Interviewer: How does an antibody grip a largely helical surface where exposed hydrophobic side chains lie among charges of both signs? That is the problem posed by this AbiEii/AbiGii toxin family nucleotidyl transferase from Amycolatopsis.

The target, possibly one domain of the protein: MGPTFDPEELAGRKVVALFDRAEARDFTDVYALTTRYPKDVLLARAADLDPGFTSAVFSEMLNTLKRFTDTELAV

The starting antibody Fv: VH: EVQLVESGGGLVQPGGSLRLSCAASGFTNDLYNTHWVRQAPGKGLEWVARIFVLFQFTRYADSVKGRFTISADTSKNTAYLQMNSLRAEDTAVYYCARREVDLSRVDVYDIYWGQGTLVTVSS VL: DIQMTQSPSSLSASVGDRVTITCRASQDISLDNDNDLAWYQQKPGKAPKLLIYWADRLQSGVPSRFSGSGSGTDFTLTISSLQPEDFATYYCQQSLSRQPTFGQGTKVEIK

This is the structural model for those sequences.
Amino acid sequence: MGPTFDPEELAGRKVVALFDRAEARDFTDVYALTTRYPKDVLLARAADLDPGFTSAVFSEMLNTLKRFTDTELAV
Amino acid sequence: EVQLVESGGGLVQPGGSLRLSCAASGFTNDLYNTHWVRQAPGKGLEWVARIFVLFQFTRYADSVKGRFTISADTSKNTAYLQMNSLRAEDTAVYYCARREVDLSRVDVYDIYWGQGTLVTVSS
Amino acid sequence: DIQMTQSPSSLSASVGDRVTITCRASQDISLDNDNDLAWYQQKPGKAPKLLIYWADRLQSGVPSRFSGSGSGTDFTLTISSLQPEDFATYYCQQSLSRQPTFGQGTKVEIK
Repeated sequence: MGPTFDPEELAGRKVVALFDRAEARDFTDVYALTTRYPKDVLLARAADLDPGFTSAVFSEMLNTLKRFTDTELAV
Repeated sequence: EVQLVESGGGLVQPGGSLRLSCAASGFTNDLYNTHWVRQAPGKGLEWVARIFVLFQFTRYADSVKGRFTISADTSKNTAYLQMNSLRAEDTAVYYCARREVDLSRVDVYDIYWGQGTLVTVSS
Repeated sequence: DIQMTQSPSSLSASVGDRVTITCRASQDISLDNDNDLAWYQQKPGKAPKLLIYWADRLQSGVPSRFSGSGSGTDFTLTISSLQPEDFATYYCQQSLSRQPTFGQGTKVEIK
């Protein structure tokens, strides 16, 4: 039996991890999540875990992440 | 060969200010985190601040919030720690550490440390 | 804040001994089955040196006598056969949270 985290809770934890530590896997994990979940859901799950998490900060990160990961994946 | 060199440490009175620099050389990747970690004499390691250089996104230890500011100038490959309102408990060797972020090699953990710069806050 | 508590605070050992150091996190530091727990070695006057990352991954250039294990809240650094150059202070660090934290350190001294 593997871990039993709710998928949306895990998604929120991965978004928070990108903000908290900005490791390479955090970028690729969140990029993958944006192809599977609406941004509203990702924001809501991250905000549940971090009450200081704002929509403005999240939107800025997603815009940069999208541009960056498209460039990296093309290589 | 990659290298990090801290500078800017010294003796300062309580309430004073210092600016530390972390000059990087030999690095070719411009996607990274820079951390400051300090060690008071005879004590353990304490994380102080981080900047993710691409976003200039910062995090601080509670002990330094509002007094210290981490920043980076990517054109000079240099990170900074502006320390204001210094206290005796800020006396420490300050290390910078650079955590490389390589999206093509997510399983690699490249971290580099400088040799430290001493900050002494004393009357 | 995630507090990291190391045990013991110090130990005395002889060359050739097997040494174990433990580190406990105040809360689970796993994310998707990975644990962002590092072990550092530090000698006086020197910067810390990374030994183990993600709890059990050996850093390049580090001797294989060093190993890490554990998950969640309980982690162990093992030195299978202590060498003269291993007398140092060892720190664990979690880096999952926005405020990475170190354990208080474990000093390994020659007996």

Designer: All structures and outcomes here are predictions, with no binding measured. Numbering is sequential along each chain; antibody residues carry VH or VL, and unprefixed residues are the target's.

Interviewer: What comes of VH L31F and N33D with VL N33S and L96F?

Designer: The mutant ranks level with the start, which stays the current lead. In CDR-H1, VH Phe31 reaches Phe27 as well as Phe68, but VH Asp33 loses the asparagine's hydrogen bonds to the Arg21 and Ala22 backbone. Both VL positions make little contact. Gains and losses may cancel.

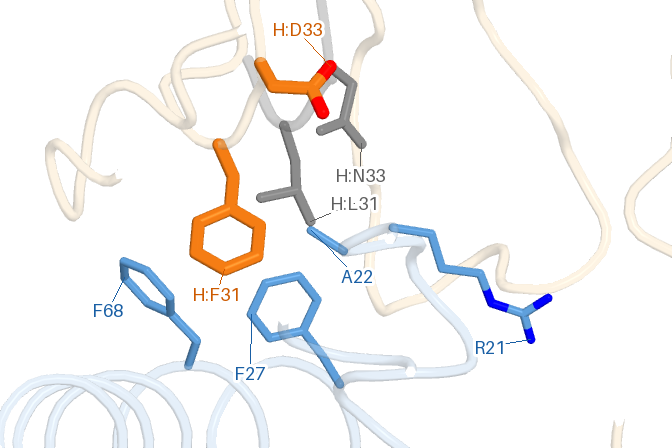
VH L31F and N33D near Arg21, Ala22, Phe27 and Phe68, with old side chains gray, new ones orange and target residues blue. In every panel, a dashed line is a polar contact in that particular model; the text goes by what most predictions agree on, which may be fewer bonds.

Interviewer: And VH F52H and F57Y with VL D32R and D36R?

Designer: That ranks far worse, with no reliable placement. The phenylalanines had supplied hydrophobic packing, and the aspartates had paired with Lys14 and Arg21. Arginines facing those positive charges plausibly repel, though no single change can be blamed.

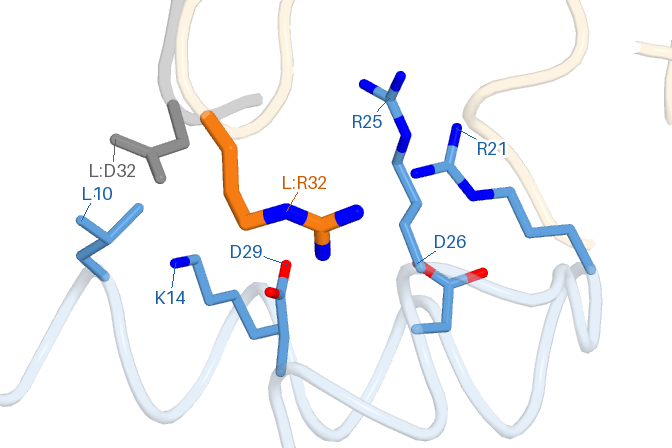
VL D32R, overlaid on the earlier pose, near Leu10, Lys14 and Arg21.

Interviewer: What about VL R57S, in CDR-L2?

Designer: The ranking holds steady, so it isn't kept. Serine removes a positive charge near Arg25 and makes no lasting contact, suggesting that the repulsion costs little.

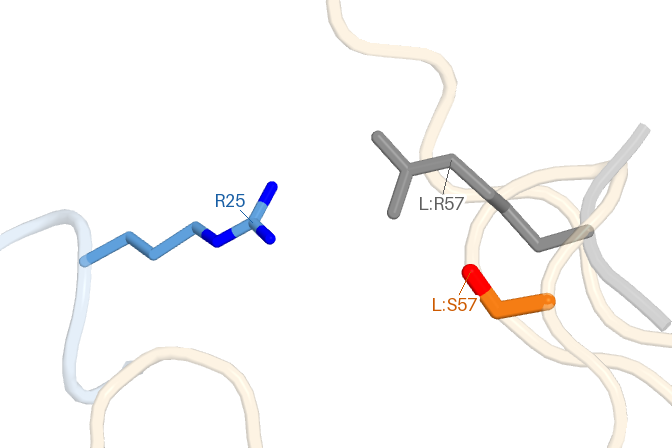
VL R57S beside Arg25.

Interviewer: And VL D34E, in CDR-L1?

Designer: The modelled interface improves, making this the current lead. Both acids form a salt bridge with Arg25, but glutamate's extra methylene may allow a more comfortable geometry. Elsewhere, VH Leu54 gains contact with Phe68.

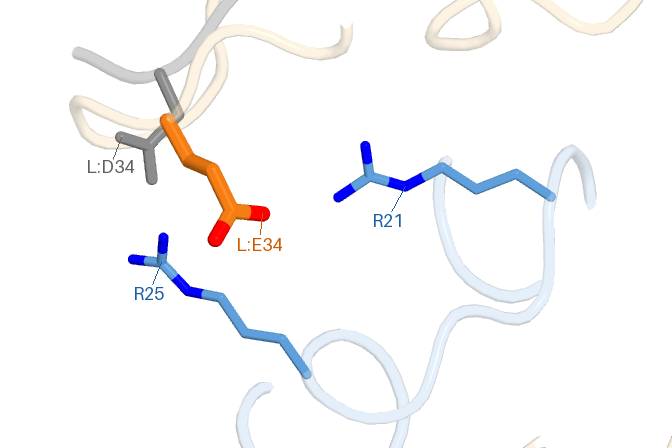
VL D34E with Arg21 and Arg25.

Interviewer: How does VH D30S fare?

Designer: It scores about the same and is set aside. Neither aspartate nor serine engages the target consistently from this CDR-H1 position.

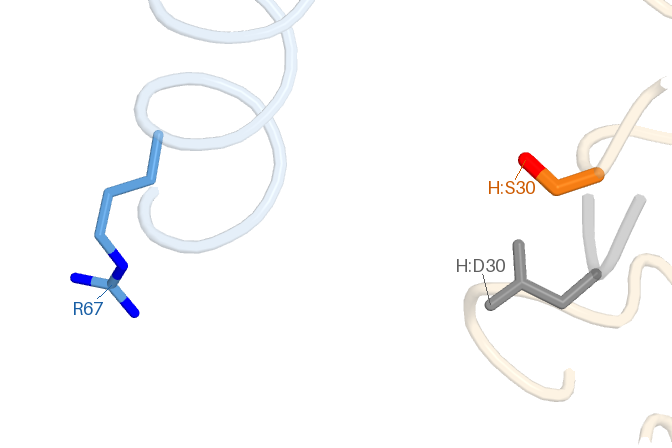
VH D30S near Arg67.

Interviewer: Take VH L31R and R59Y with VL S30D and N33I.

Designer: The mutant scores far below the current lead. VH Arg31 keeps the contact with Phe68 and pairs with Glu72, but VH Tyr59 gives up the Asp20 salt bridge. Although VL Ile33 reaches Lys14, VL Asp30 loses a backbone hydrogen bond to Arg13, and its neighbours lose packing against Arg13 and Lys14. Those losses probably outweigh the gains.

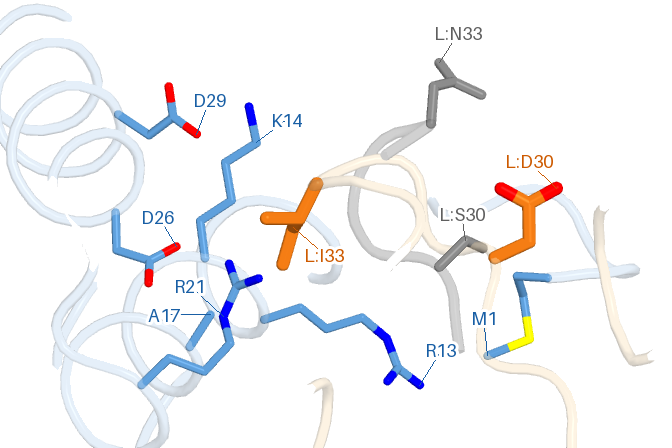
VL N33I and S30D near Arg13 and Lys14, with the old binder overlaid on the new pose.

Interviewer: What of VH L31G and D102F with VL D32Y and R98K?

Designer: The modelled interface deteriorates sharply, and the pose shifts. VH Gly31 abandons Phe68, and VL Tyr32 loses the Lys14 salt bridge, while VL Lys98 preserves the one to Asp50. VH Phe102 settles against Phe27, Phe68 and Leu73 as VH Leu103 leaves Ala24 and Phe27, so the two may compete for one patch.

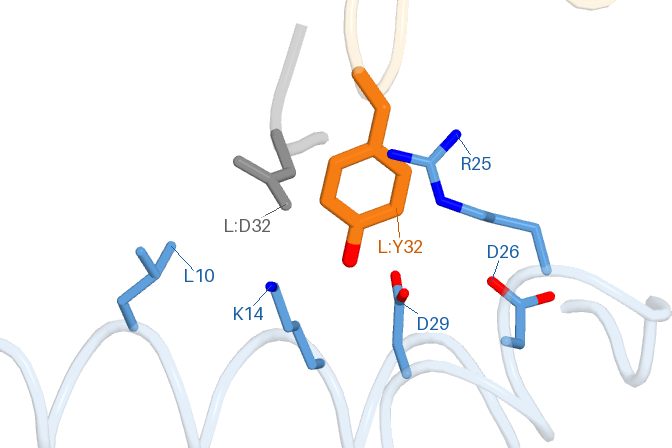
VL D32Y near Leu10, Lys14 and Asp29.

Interviewer: And VH F55L, in CDR-H2?

Designer: It's effectively a tie, and the current lead stands. Phenylalanine lies against Phe27, Met61 and Thr64, whereas leucine meets Glu60 and Met61. The aromatic ring appears dispensable.

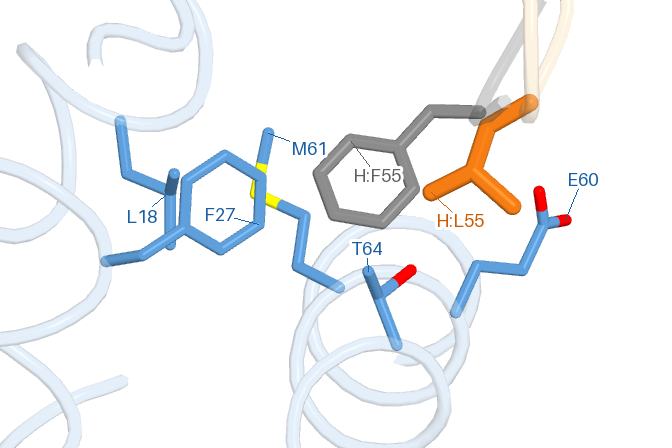
VH F55L among Phe27, Glu60, Met61 and Thr64.

Interviewer: What does VL N33I do alone?

Designer: It ranks worse. Neither side chain holds a stable target contact, so the contacts don't explain the drop.

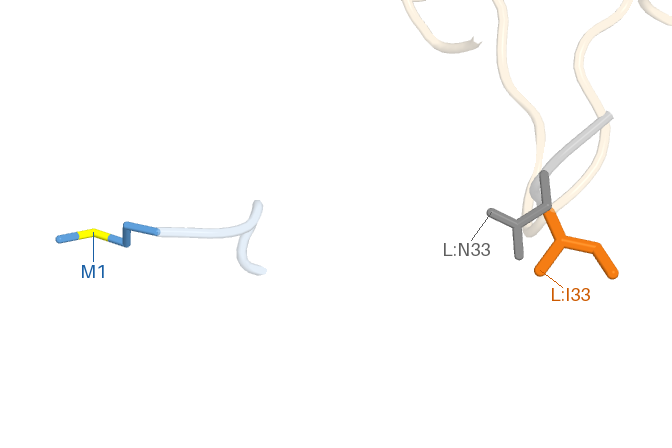
VL N33I near Met1.

Interviewer: How about VH F55R?

Designer: This scores above the current lead and replaces it. Arginine only grazes Glu60 and Thr64, surrendering the ring's packing, but VH Phe52 now meets Met61 and Thr64, and VH Leu54 moves from Phe68 to Arg67. Since leucine brought no benefit, a positive charge near Glu60 or the repacking may be what helps.

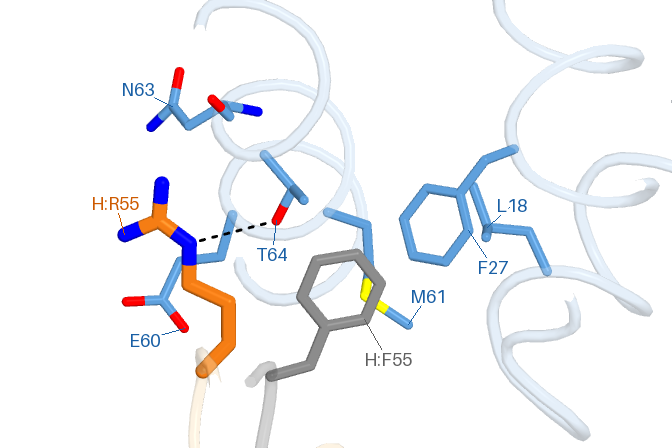
VH F55R with Glu60, Met61 and Thr64.

Interviewer: Then VH Y32H, L54K and R55Y with VL Q99E?

Designer: Together they rank worse. VH Tyr55 adds packing and hydrogen bonds at Glu60 and Thr64 but lacks arginine's charge. VH Lys54 trades leucine's packing for a like charge beside Arg67, and VH Leu31 loses Phe68. The other changed positions make no consistent contact, and the cause isn't isolated.

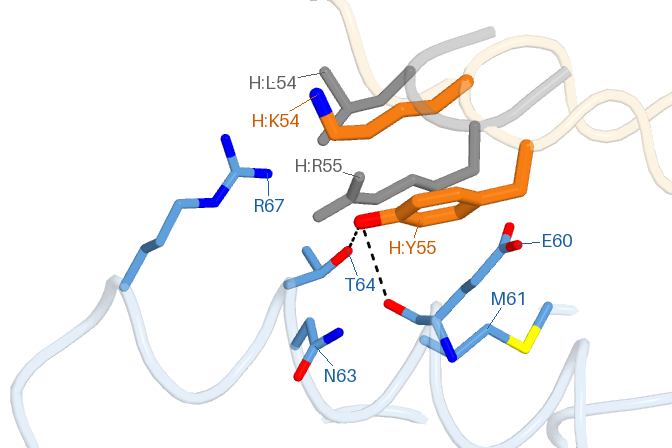
VH R55Y and L54K near Glu60, Thr64 and Arg67.

Interviewer: What happens with VH R50E, in CDR-H2?

Designer: It ranks far worse. Arginine donates a hydrogen bond to the Asp20 backbone; glutamate cannot, and merely brushes Asp20 and Arg21. VH Asn33 also loses its bond to Ala22. An acid probably suits neither the backbone carbonyls here nor Asp20's charge.

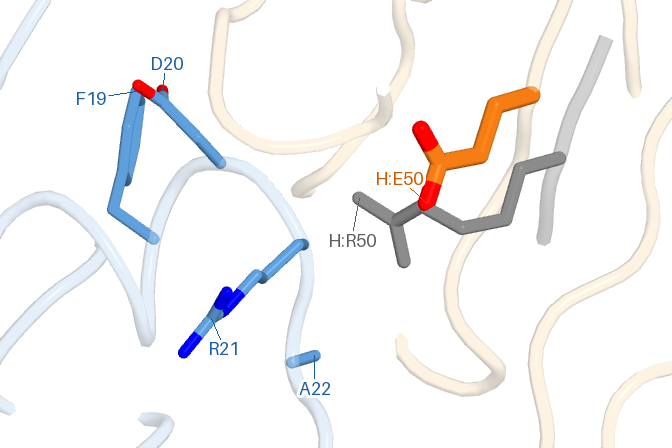
VH R50E beside Phe19, Asp20, Arg21 and Ala22.

Interviewer: And VH N33D, L103F and D107S with VL L31I?

Designer: The mutant scores far below the current lead, and its pose is too uncertain to read. Previously, VH Asn33 bonded to Ala22, VH Leu103 nestled among Ala24, Phe27 and Phe68, VH Asp107 skimmed Arg25, and VL Leu31 covered Arg13 and Lys14. Crowding or a lost hydrogen bond could be responsible.

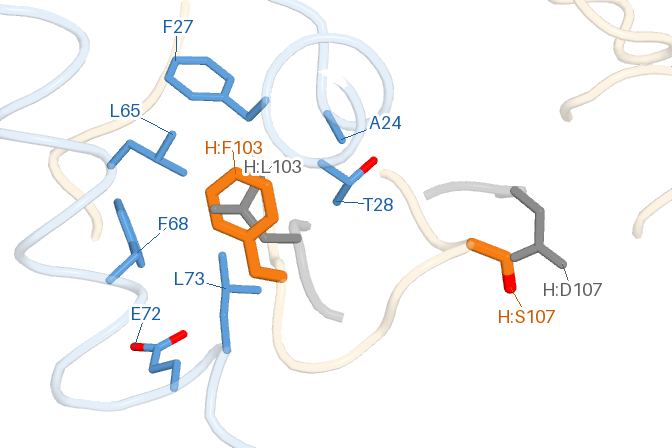
VH L103F and D107S with Ala24, Phe27, Phe68 and Leu73.

Interviewer: What about VH S104P, in CDR-H3?

Designer: The ranking hardly moves, so the current lead stays. Proline rests against Glu72, which serine scarcely reaches, but losses elsewhere, including VH Leu103's contact with Thr28, may offset that.

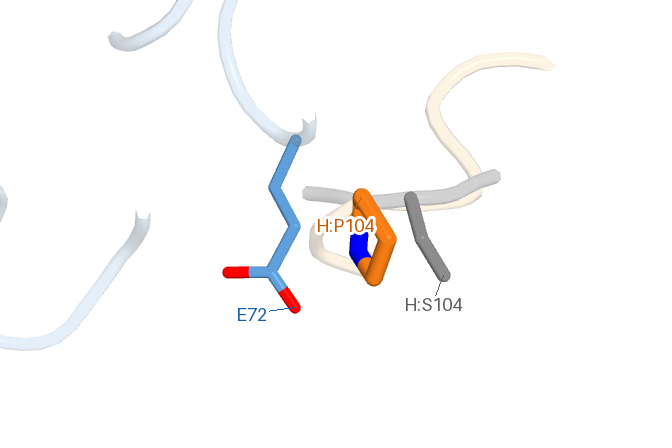
VH S104P beside Glu72.

Interviewer: And VH D102M, in the same loop?

Designer: It scores on a par and isn't adopted. Either residue only skims Ala24, so the charge seems unimportant.

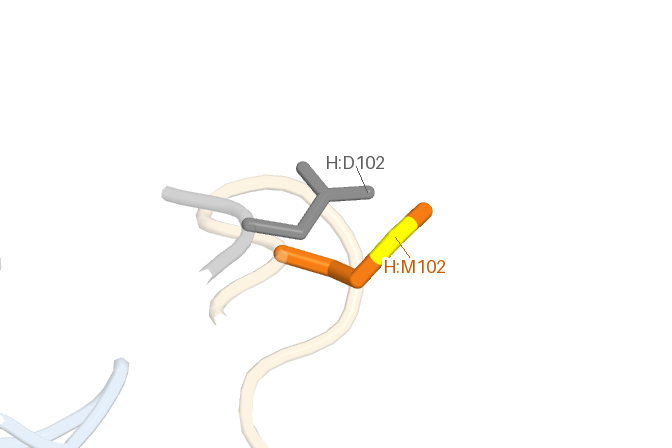
VH D102M, with no target residue near enough to draw.

Interviewer: How do VH L54K, F57L and S104P fare with VL S97T?

Designer: The mutant ranks better, and all four changes carry forward. VH Leu57 keeps Met61 and exchanges Val57 and Glu60 for Phe19. VH Pro104 meets Glu72, while VL Thr97, like serine, hardly touches Asp20. VH Lys54 again puts a like charge by Arg67, but VH Leu31 takes over the packing on Thr64 and Arg67, and VH Asn33 regains its Arg21 bond. The benefit may be collective, since proline alone was neutral and lysine also appeared in a poorer mutant.

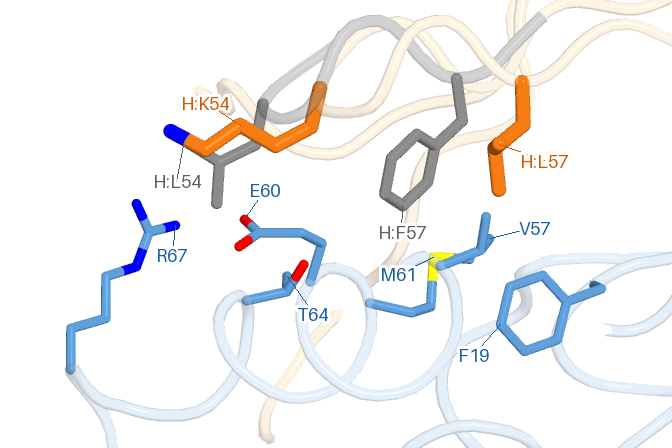
VH F57L and L54K with Phe19, Met61, Thr64 and Arg67.

Interviewer: What does VH N33M do?

Designer: The modelled interface deteriorates. Methionine lies against Arg21 and Ala22 but loses asparagine's hydrogen bonds to their backbone, and VH Leu57 slips off Phe19. Nonpolar contact seems a poor substitute here.

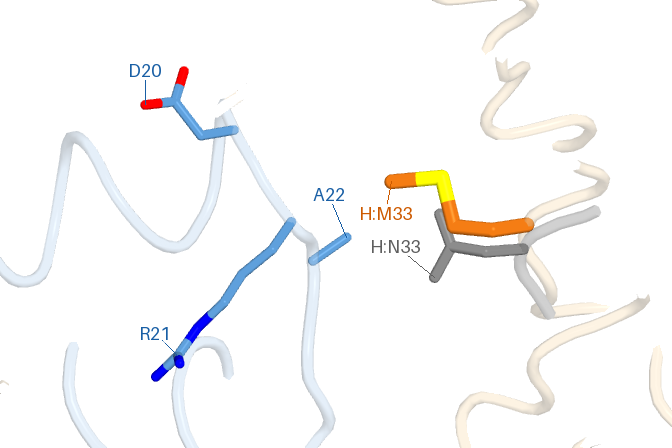
VH N33M beside Asp20, Arg21 and Ala22.

Interviewer: Which design comes out best overall?

Designer: The one with VH L54K, F55R, F57L and S104P plus VL D34E and S97T. It ranks far better than the start, with a confidently predicted interface.

Its sequence: VH: EVQLVESGGGLVQPGGSLRLSCAASGFTNDLYNTHWVRQAPGKGLEWVARIFVKRQLTRYADSVKGRFTISADTSKNTAYLQMNSLRAEDTAVYYCARREVDLPRVDVYDIYWGQGTLVTVSS VL: DIQMTQSPSSLSASVGDRVTITCRASQDISLDNENDLAWYQQKPGKAPKLLIYWADRLQSGVPSRFSGSGSGTDFTLTISSLQPEDFATYYCQQSLTRQPTFGQGTKVEIK

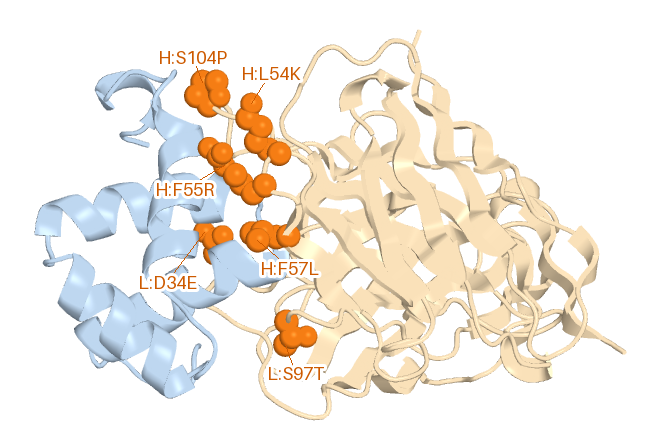
The final complex, target pale blue and binder pale orange, with side chains that differ from the start as orange spheres.

Interviewer: So what does this target want from a binder?

Designer: The predictions favor hydrogen-bond donors, VH Arg50 and VH Asn33, facing the backbone from Phe19 to Ala22. Hydrophobic side chains at VH 31, 52, 57, 101 and 103 cover Phe19, Ala24, Phe27, Met61 and Phe68. Around them, charges are matched: acids at VL 32, 34 and 36 meet Lys14, Arg25 and Arg21, with glutamate preferred at VL 34. Arginines at VH 59, VH 99 and VL 98 answer Asp20, Glu23 and Asp50, and VH Arg55 pairs with Glu60 in the final model.

Single changes argue against glutamate at VH 50, methionine at VH 33 and isoleucine at VL 33. Less directly, combined changes argue against removing the CDR-L1 acids or adding aromatic bulk at VH 102 and 103.